A nanobody against a Luteibacter DUF6968 protein

The target was a DUF6968 domain-containing protein from unclassified Luteibacter, possibly a single domain of it.

Target sequence: MTNTFNKTSIAFEFDHKYGKSACLLIGTPIRLCEDEWQCPYQFVGLSNTKTRWISGADAYQSLVLAIRVAAAVFSQLEEVQDGTVTWLGSSNLALFKTSEP

Starting nanobody, numbered sequentially along the chain: QVQLQESGGGLVQAGGSLRLSCTASGRTDTIDLMGWFRQAPGKDREFVAAINKSGRTADNAGSVKGRFTISRDNAKNTVYLQMNSLKPEDTAVYYCAALSGINPRTRLYLVYWGQGTQVTVSS

Co-folded model of the target and the binder:
């Protein structure tokens, strides 16, 4: 059984209306083959907690893309859409601000 | 920069108890929180309990309600998870985690993980 987060992770702690612990974990990119890296993310303490692996051409790209995908998914979570879970009072992770066109 | 060593896992019958330990070494002065997560086969990693430097605790009350107690010995950089009234559904690899604050304004942490210790609860 492979250890999904076996070195270090980045955690983004959320506010939960009912006081439950909730966060987003971003793991360390791993290399699958010469031109493919994958970076895992997982929401913890929420209804949708499945680990997702995001591909990139190198470690940096897989990490940046994992964070961006996780931020997009956060805004779509049921707990976020109904106001139960926020990040610092927001339904958006401000790590990559949504750009004005 | 932080290393975590878990111990105390093993095989125990339902209704039994185990005490897990996790000792941090390295740059431990930056650690804000320590805690435990677990991962059962085929499932995603689940929060179990955490404790900060001042001794305030949080747990996953739904899954471990009243059965697990986290404690901390700051002088030894060690956290303990006392697990009582164990059930077969508690079977998992238990991972120690240490959280170091990167940006206090965004609640951003760097998380260090231990290698995990197996807990198996037989019926």
């Amino acid at each position: 059984m492979t250890n999904t987060f076996n070195k270090t992770s980045i955690a983004f702690e959320f506010d939960h209306k009912y006081g439950k612990s909730a966060c987003l974990l971003i793991g360390t990119p791993i290399r699958l083959c010469e031109d493919e890296w994958q970076c895992p993310y997982q929401f913890v303490g929420l209804s949708n907690t499945k680990t997702r692996w995001i591909s990139g051409a190198d470690a940096y790209q897989s990490l940046v893309l994992a964070i961006r995908v996780a931020a997009a998914v956060f805004s779509q979570l049921e707990e976020v859409q109904d106001g139960t879970v926020t990040w610092l009072g927001s339904s958006n992770l401000a790590l990559f601000k949504t750009s004005e066109p | 920069q932080v290393q975590l060593q878990e111990s105390g896992g093993g095989l125990v019958q339902a209704g039994g108890s185990l005490r897990l330990s996790c000792t941090a070494s390295g740059r431990t002065d930056t650690i804000d929180l320590m805690g435990w997560f677990r991962q059962a086969p085929g499932k995603d990693r689940e929060f179990v309990a955490a404790i900060n430097k001042s001794g305030r605790t949080a747990d996953n009350a739904g899954s471990v309600k009243g059965r697990f107690t986290i404690s901390r010995d700051n002088a030894k950089n060690t956290v303990y998870l006392q697990m009582n009234s164990l059930k077969p559904e508690d079977t998992a690899v238990y991972y120690c985690a240490a959280l170091s604050g990167i940006n206090p304004r965004t609640r951003l942490y760097l998380v260090y993980w231990g290698q995990g210790t197996q807990v198996t609860v037989s019926s």

All structures and binding effects described here were computed, and none is an experimental finding.

Round 1 combined R56G and Y109F. The binder's Arg56, in CDR2, had no stable contact, while Tyr109, in CDR3, paired backbones with target Ala11 and hydrogen-bonded to target Glu13. The variant was predicted to bind better than the start and became the running best. The pose shifted, Gly56 formed a backbone hydrogen bond to target Ser21, and Phe109 kept the pairing while resting against Ala11 and Glu13. Glycine's flexibility may have helped CDR2 approach, though neither substitution was tested alone.

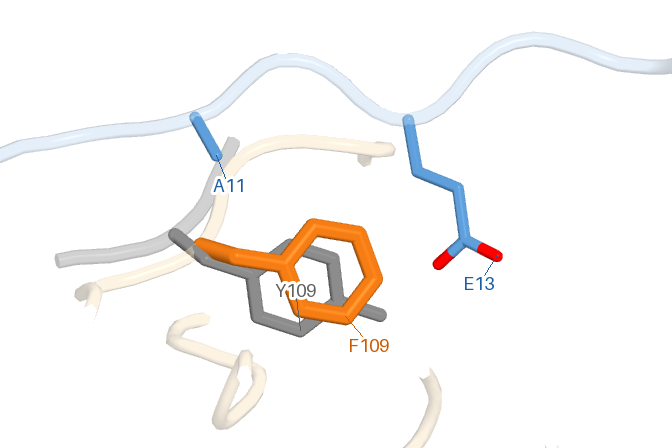
Y109F beside target Ala11 and Glu13, with the old side chain gray, the new one orange and target residues blue. Here and below, any dashes link polar atoms that lie close in one sampled model; the text counts only contacts that most of the models share.

Round 2 tried I51K, T57I and V111F. In CDR2, Ile51 and Thr57 grazed target Ser21; in CDR3, Val111 paired backbones with target Ser9 and lay against Ser9, Ile10 and Ala11. Carrying these substitutions, the binder was greatly impaired in predicted binding. It adopted a different pose, with Phe111 against target Ala71, Ala72 and Ser75. The ring may not have fitted valine's site, but the CDR2 changes could also have been responsible.

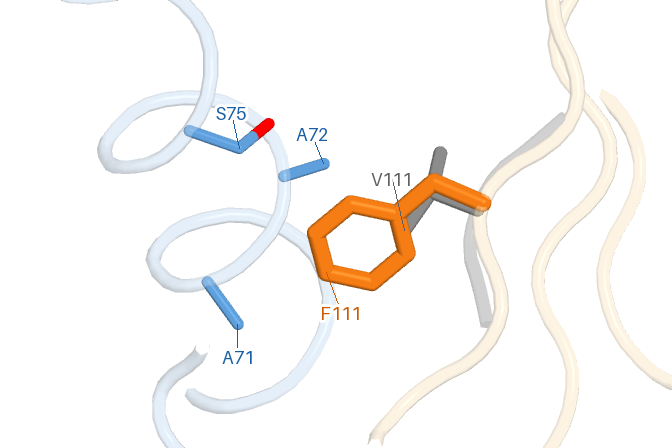
V111F with target Ala71, Ala72 and Ser75, the old binder laid onto the new pose.

Round 3 made L33Q in CDR1, where leucine touched target Cys23. With it in place, the binder underperformed the running best in the predictions. Gln33 hydrogen-bonded to target Glu13, Ser21 and Ala22, but the binder's Asn52 and Gly56 lost their bonds to Ser21. The new polar contacts apparently did not repay what they displaced.

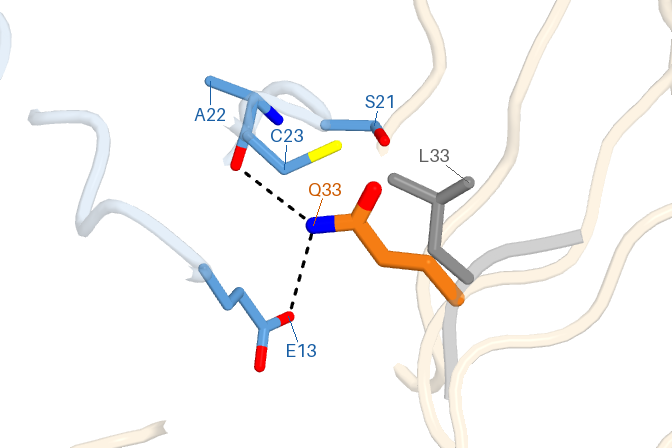
L33Q with target Glu13, Ser21, Ala22 and Cys23.

Round 4 tested F109I, replacing the ring that lay against target Ala11 and Glu13. This was predicted to weaken binding. Ile109 kept the same contacts, but the binder's Arg107 lost its backbone pairing with Glu13. Isoleucine branches close to the backbone, which may have disturbed this stretch of CDR3.

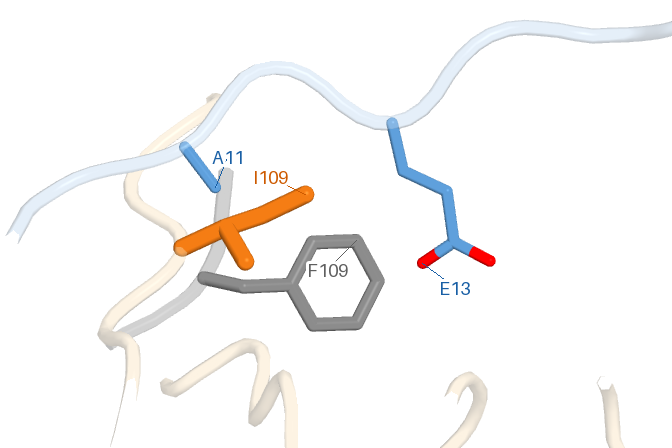
F109I beside target Ala11 and Glu13.

Round 5 introduced V111M, at the valine seated against target Ser9, Ile10 and Ala11. The computed effect was unfavorable for binding. Met111 still paired with Ser9 but reached toward target Leu25, giving up Ile10 and Ala11. A compact side chain seemed to suit this spot better than a long, flexible one.

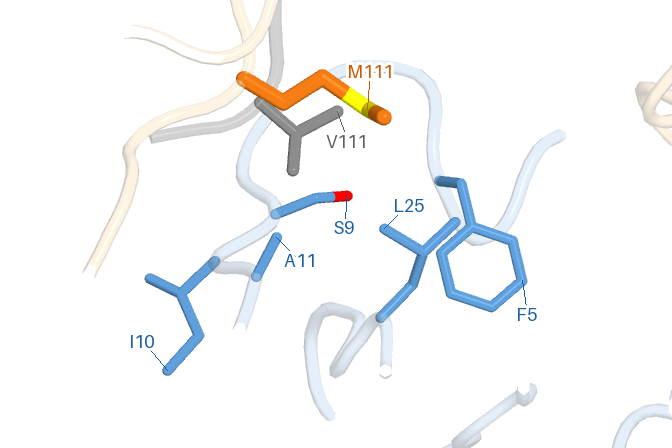
V111M among target Phe5, Ser9, Ile10, Ala11 and Leu25.

Round 6 made D32S in CDR1, where the aspartate sat close to the similarly charged target Glu13. Relative to the running best, the variant was expected to bind better, and it was carried forward. Ser32 hydrogen-bonded to Glu13, so a likely repulsion had become an attraction.

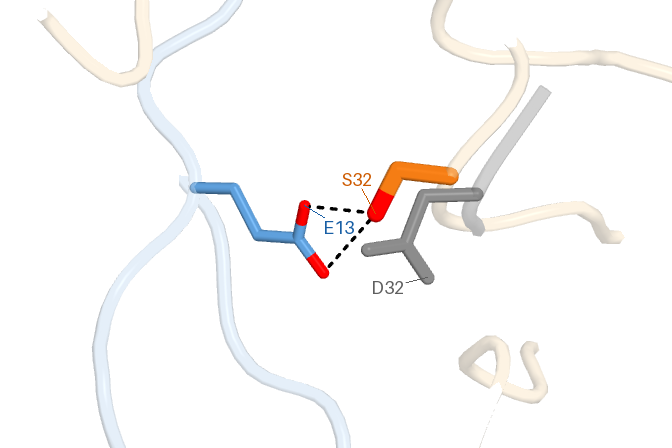
D32S next to target Glu13.

Round 7 paired L33H with G56S. Leu33 lay against target Ser21 and Cys23, and Gly56 bonded to Ser21 through its backbone. Carrying both, the binder was impaired in modelled binding. The pose shifted, His33 only brushed target Glu13, and Ser56 had no lasting contact. The binder's Ser32 and Asn52 also lost hydrogen bonds, suggesting that one or both changes had loosened CDR1 and CDR2 from the target.

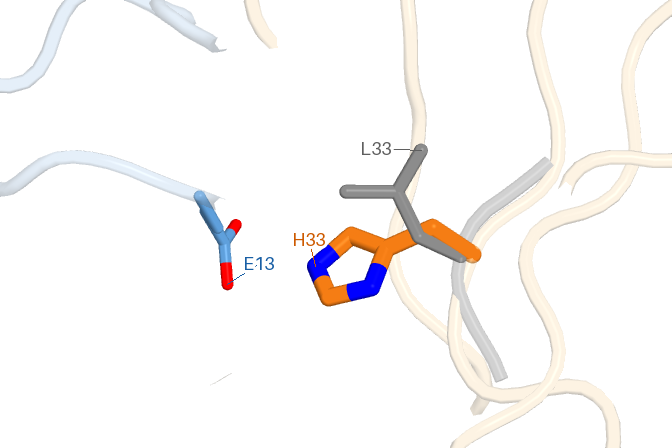
L33H near target Glu13, the old binder laid onto the new pose.

Round 8 tried L108I and L110S in CDR3. Leu108 rested on target Phe12, while Leu110 skimmed target Ser9 and Ile10. With these in place, the binder roughly matched the running best in predicted binding, and neither was kept. Ile108 retained Phe12 and added target Trp87, and Ser110 remained marginal. One hydrophobic side chain had probably stood in for another at 108, with little at stake at 110.

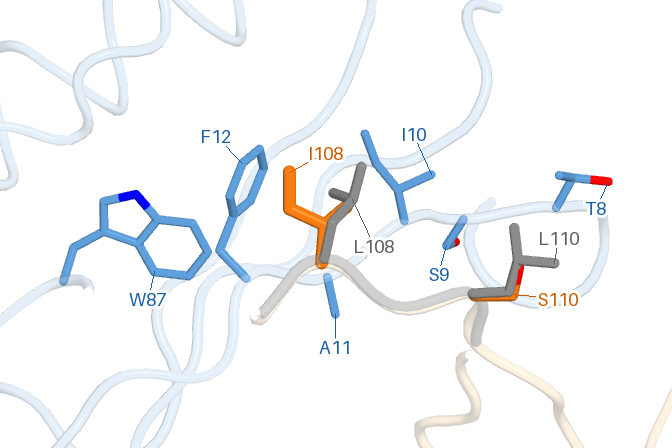
L108I and L110S with target Ser9, Ile10, Phe12 and Trp87.

Round 9 tested L99W in CDR3, where leucine contacted target Ala11 and Cys23. The substitution was predicted to weaken binding. Trp99 traded Ala11 for target Leu25, and the binder's Val111 lost target Ile10. The double ring may have been too bulky to leave its neighbors in place.

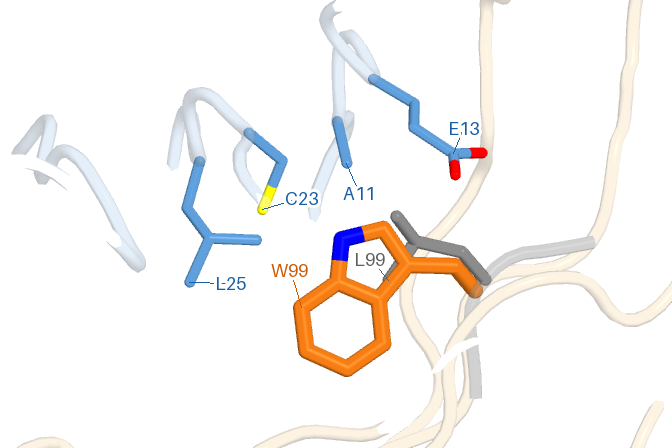
L99W among target Ala11, Glu13, Cys23 and Leu25.

Round 10 made S32V, replacing the serine bonded to target Glu13. Its predicted effect on binding was unfavorable. Val32 touched Glu13 but could not offer a side-chain hydrogen bond, which suggested that serine contributed more than a lack of negative charge.

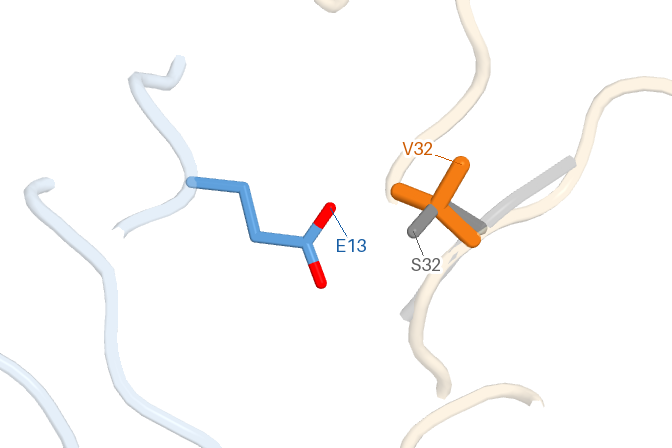
S32V next to target Glu13.

Round 11 combined L33M and N52V. Leu33 touched target Ser21 and Cys23, and Asn52 hydrogen-bonded to target Gly19 and Ser21. Relative to the running best, the pair was expected to bind far worse. Neither new residue held a contact in the shifted pose, and the binder's Gly56 and Thr57 let go of Ser21. Losing asparagine's amide plausibly unmoored CDR2, although methionine's part could not be separated out.

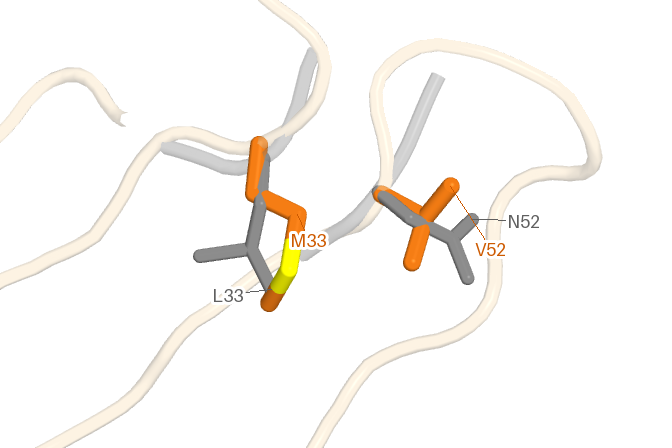
N52V and L33M, the old binder laid onto the new pose, with no target residue close enough to draw.

Round 12 tried L108M, at the leucine resting on target Phe12. Carrying it, the binder was essentially unchanged in computed binding, and leucine stayed. Met108 also lay against Phe12, so this position appeared to accept hydrophobic side chains of several shapes.

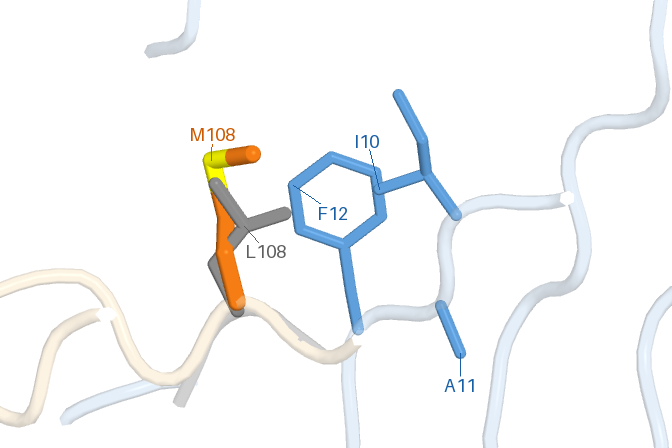
L108M beside target Ile10, Ala11 and Phe12.

Round 13 brought together G56R and R107T. Gly56 bonded to target Ser21. Arg107 paired backbones with target Glu13, formed salt bridges with Glu13 and Asp15, and leaned on target Trp87 and Leu88. With both in place, the binder fell far below the running best in the predictions, and no reliable pose emerged. Threonine lacks the charge and reach for those salt bridges, a likely cost, but the variant also undid the earlier change at 56.

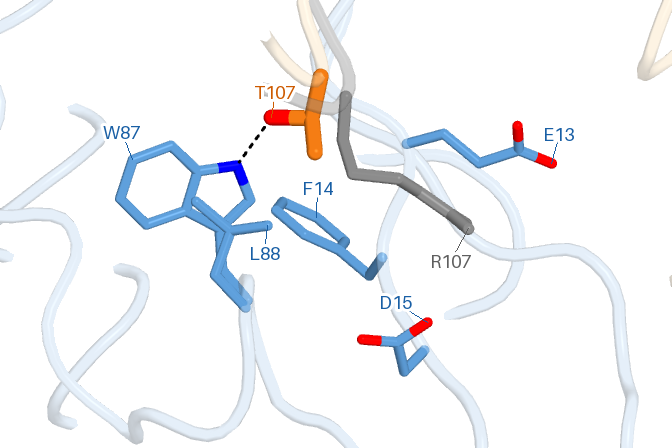
R107T with target Glu13, Asp15, Trp87 and Leu88.

Round 14 made G101L and T106L in CDR3. Gly101 had no consistent contact, and Thr106 lightly touched target Trp87 and Leu88. The pair was predicted to strengthen binding and joined the running best. Leu106 settled against Trp87 and bonded to it through its backbone, while Leu101 stayed clear of the target. Hydrophobic contact with the tryptophan was the visible explanation, though an indirect contribution from Leu101 remained possible.

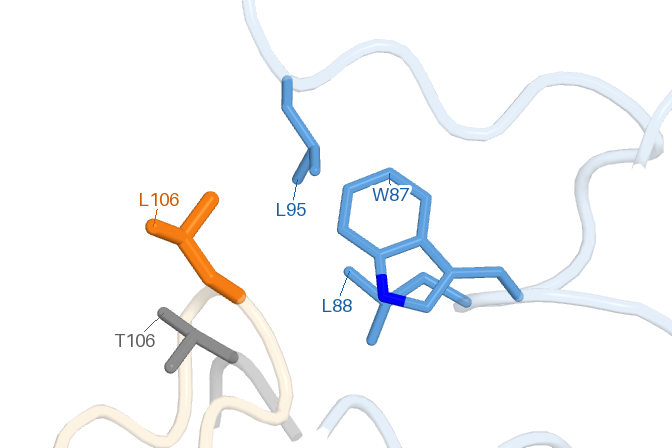
T106L with target Trp87, Leu88 and Leu95.

Round 15 tested N52H and L108V. Asn52 hydrogen-bonded to target Gly19, Lys20 and Ser21, and Leu108 lay on target Ile10 and Phe12. The modelled effect was strongly unfavorable for binding. His52 bonded to target Glu13 instead, and Val108 kept only Phe12. Given the earlier tolerance at 108, losing asparagine was the likelier cause, but valine may also have been too short.

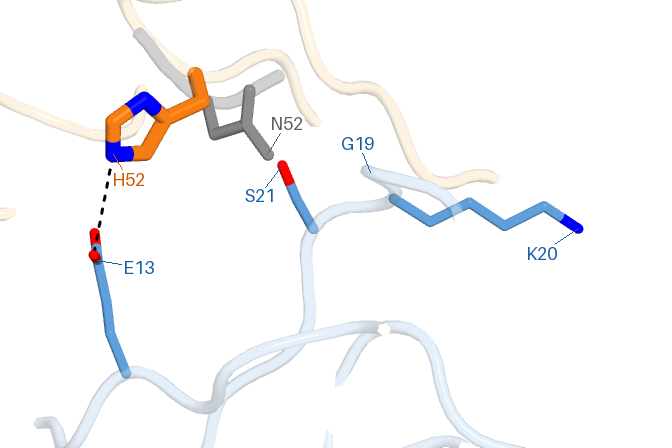
N52H with target Glu13, Gly19, Lys20 and Ser21.

Round 16 combined A58Q, R107E and V111Y. Ala58, in CDR2, touched target Ser21, Arg107 held its salt bridges to target Glu13 and Asp15, and Val111 sat against target Ser9, Ile10 and Ala11. Relative to the running best, the variant was expected to bind far worse. It could not be placed on the target with confidence. Glutamate facing acidic residues and tyrosine crowding valine's site were both plausible causes, and neither was isolated.

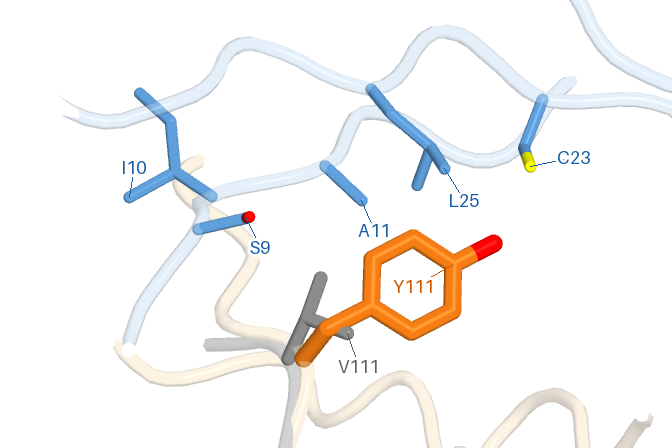
V111Y near target Ser9, Ile10, Ala11, Cys23 and Leu25, the variant laid onto the earlier design's pose.

Round 17 tried L33I, L99Y and F109L. Leu33 touched target Ser21 and Cys23, Leu99 touched Ala11 and Cys23, and Phe109 lay against Ala11 and Glu13. Carrying all three, the binder was improved in predicted binding and became the running best. Ile33 moved to Glu13, Tyr99 kept Ala11, and Leu109 preserved the contacts and backbone pairing of phenylalanine. The binder's Val111 gained target Leu25 and its Trp113 bonded to target Ser9, while Asn52 and Gly56 lost their bonds to Ser21. With such mixed changes, the contacts did not clearly explain the gain.

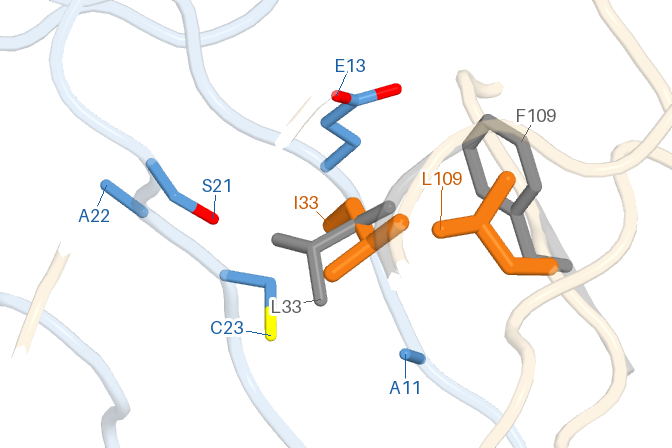
F109L and L33I with target Ala11, Glu13, Ser21, Ala22 and Cys23.

That design was the best overall, with a confidently modelled interface and far better predicted binding than the start. It carried D32S, L33I, R56G, L99Y, G101L, T106L and Y109L.

Final sequence: QVQLQESGGGLVQAGGSLRLSCTASGRTDTISIMGWFRQAPGKDREFVAAINKSGGTADNAGSVKGRFTISRDNAKNTVYLQMNSLKPEDTAVYYCAAYSLINPRLRLLLVYWGQGTQVTVSS

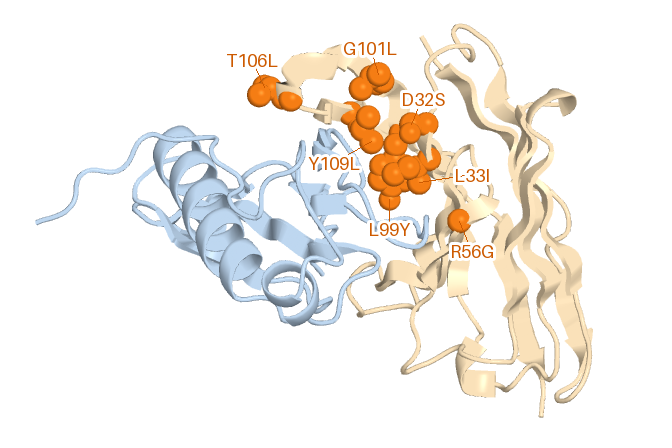
The final complex, with the target pale blue, the binder pale orange and side chains that differ from the start as orange spheres.

The predictions favored a binder whose CDR3 ran along the target strand, pairing the backbones of binder residues 107, 109 and 111 with target Glu13, Ala11 and Ser9. On that stretch they favored arginine at 107 for the acidic Glu13 and Asp15, leucine, isoleucine or methionine at 108 for Phe12, leucine or phenylalanine at 109, and compact valine at 111. Leucine at 106 appeared to suit target Trp87. The binder's framework residues Phe37, Phe47 and Trp113 covered target Leu25, Val44 and Phe5, though they were never varied.

Elsewhere on the binder, the predictions favored serine at 32 to bond with target Glu13, asparagine at 52 to hold the Gly19 backbone, glycine at 56, leucine or isoleucine at 33, and leucine or tyrosine at 99. They argued against negative charge near target Glu13, polar residues at 33, tryptophan at 99, isoleucine at 109 and larger side chains at 111. The preferences at 52, 56, 106 and 107, and the final choices at 33, 99 and 109, rested on combined substitutions and were less certain.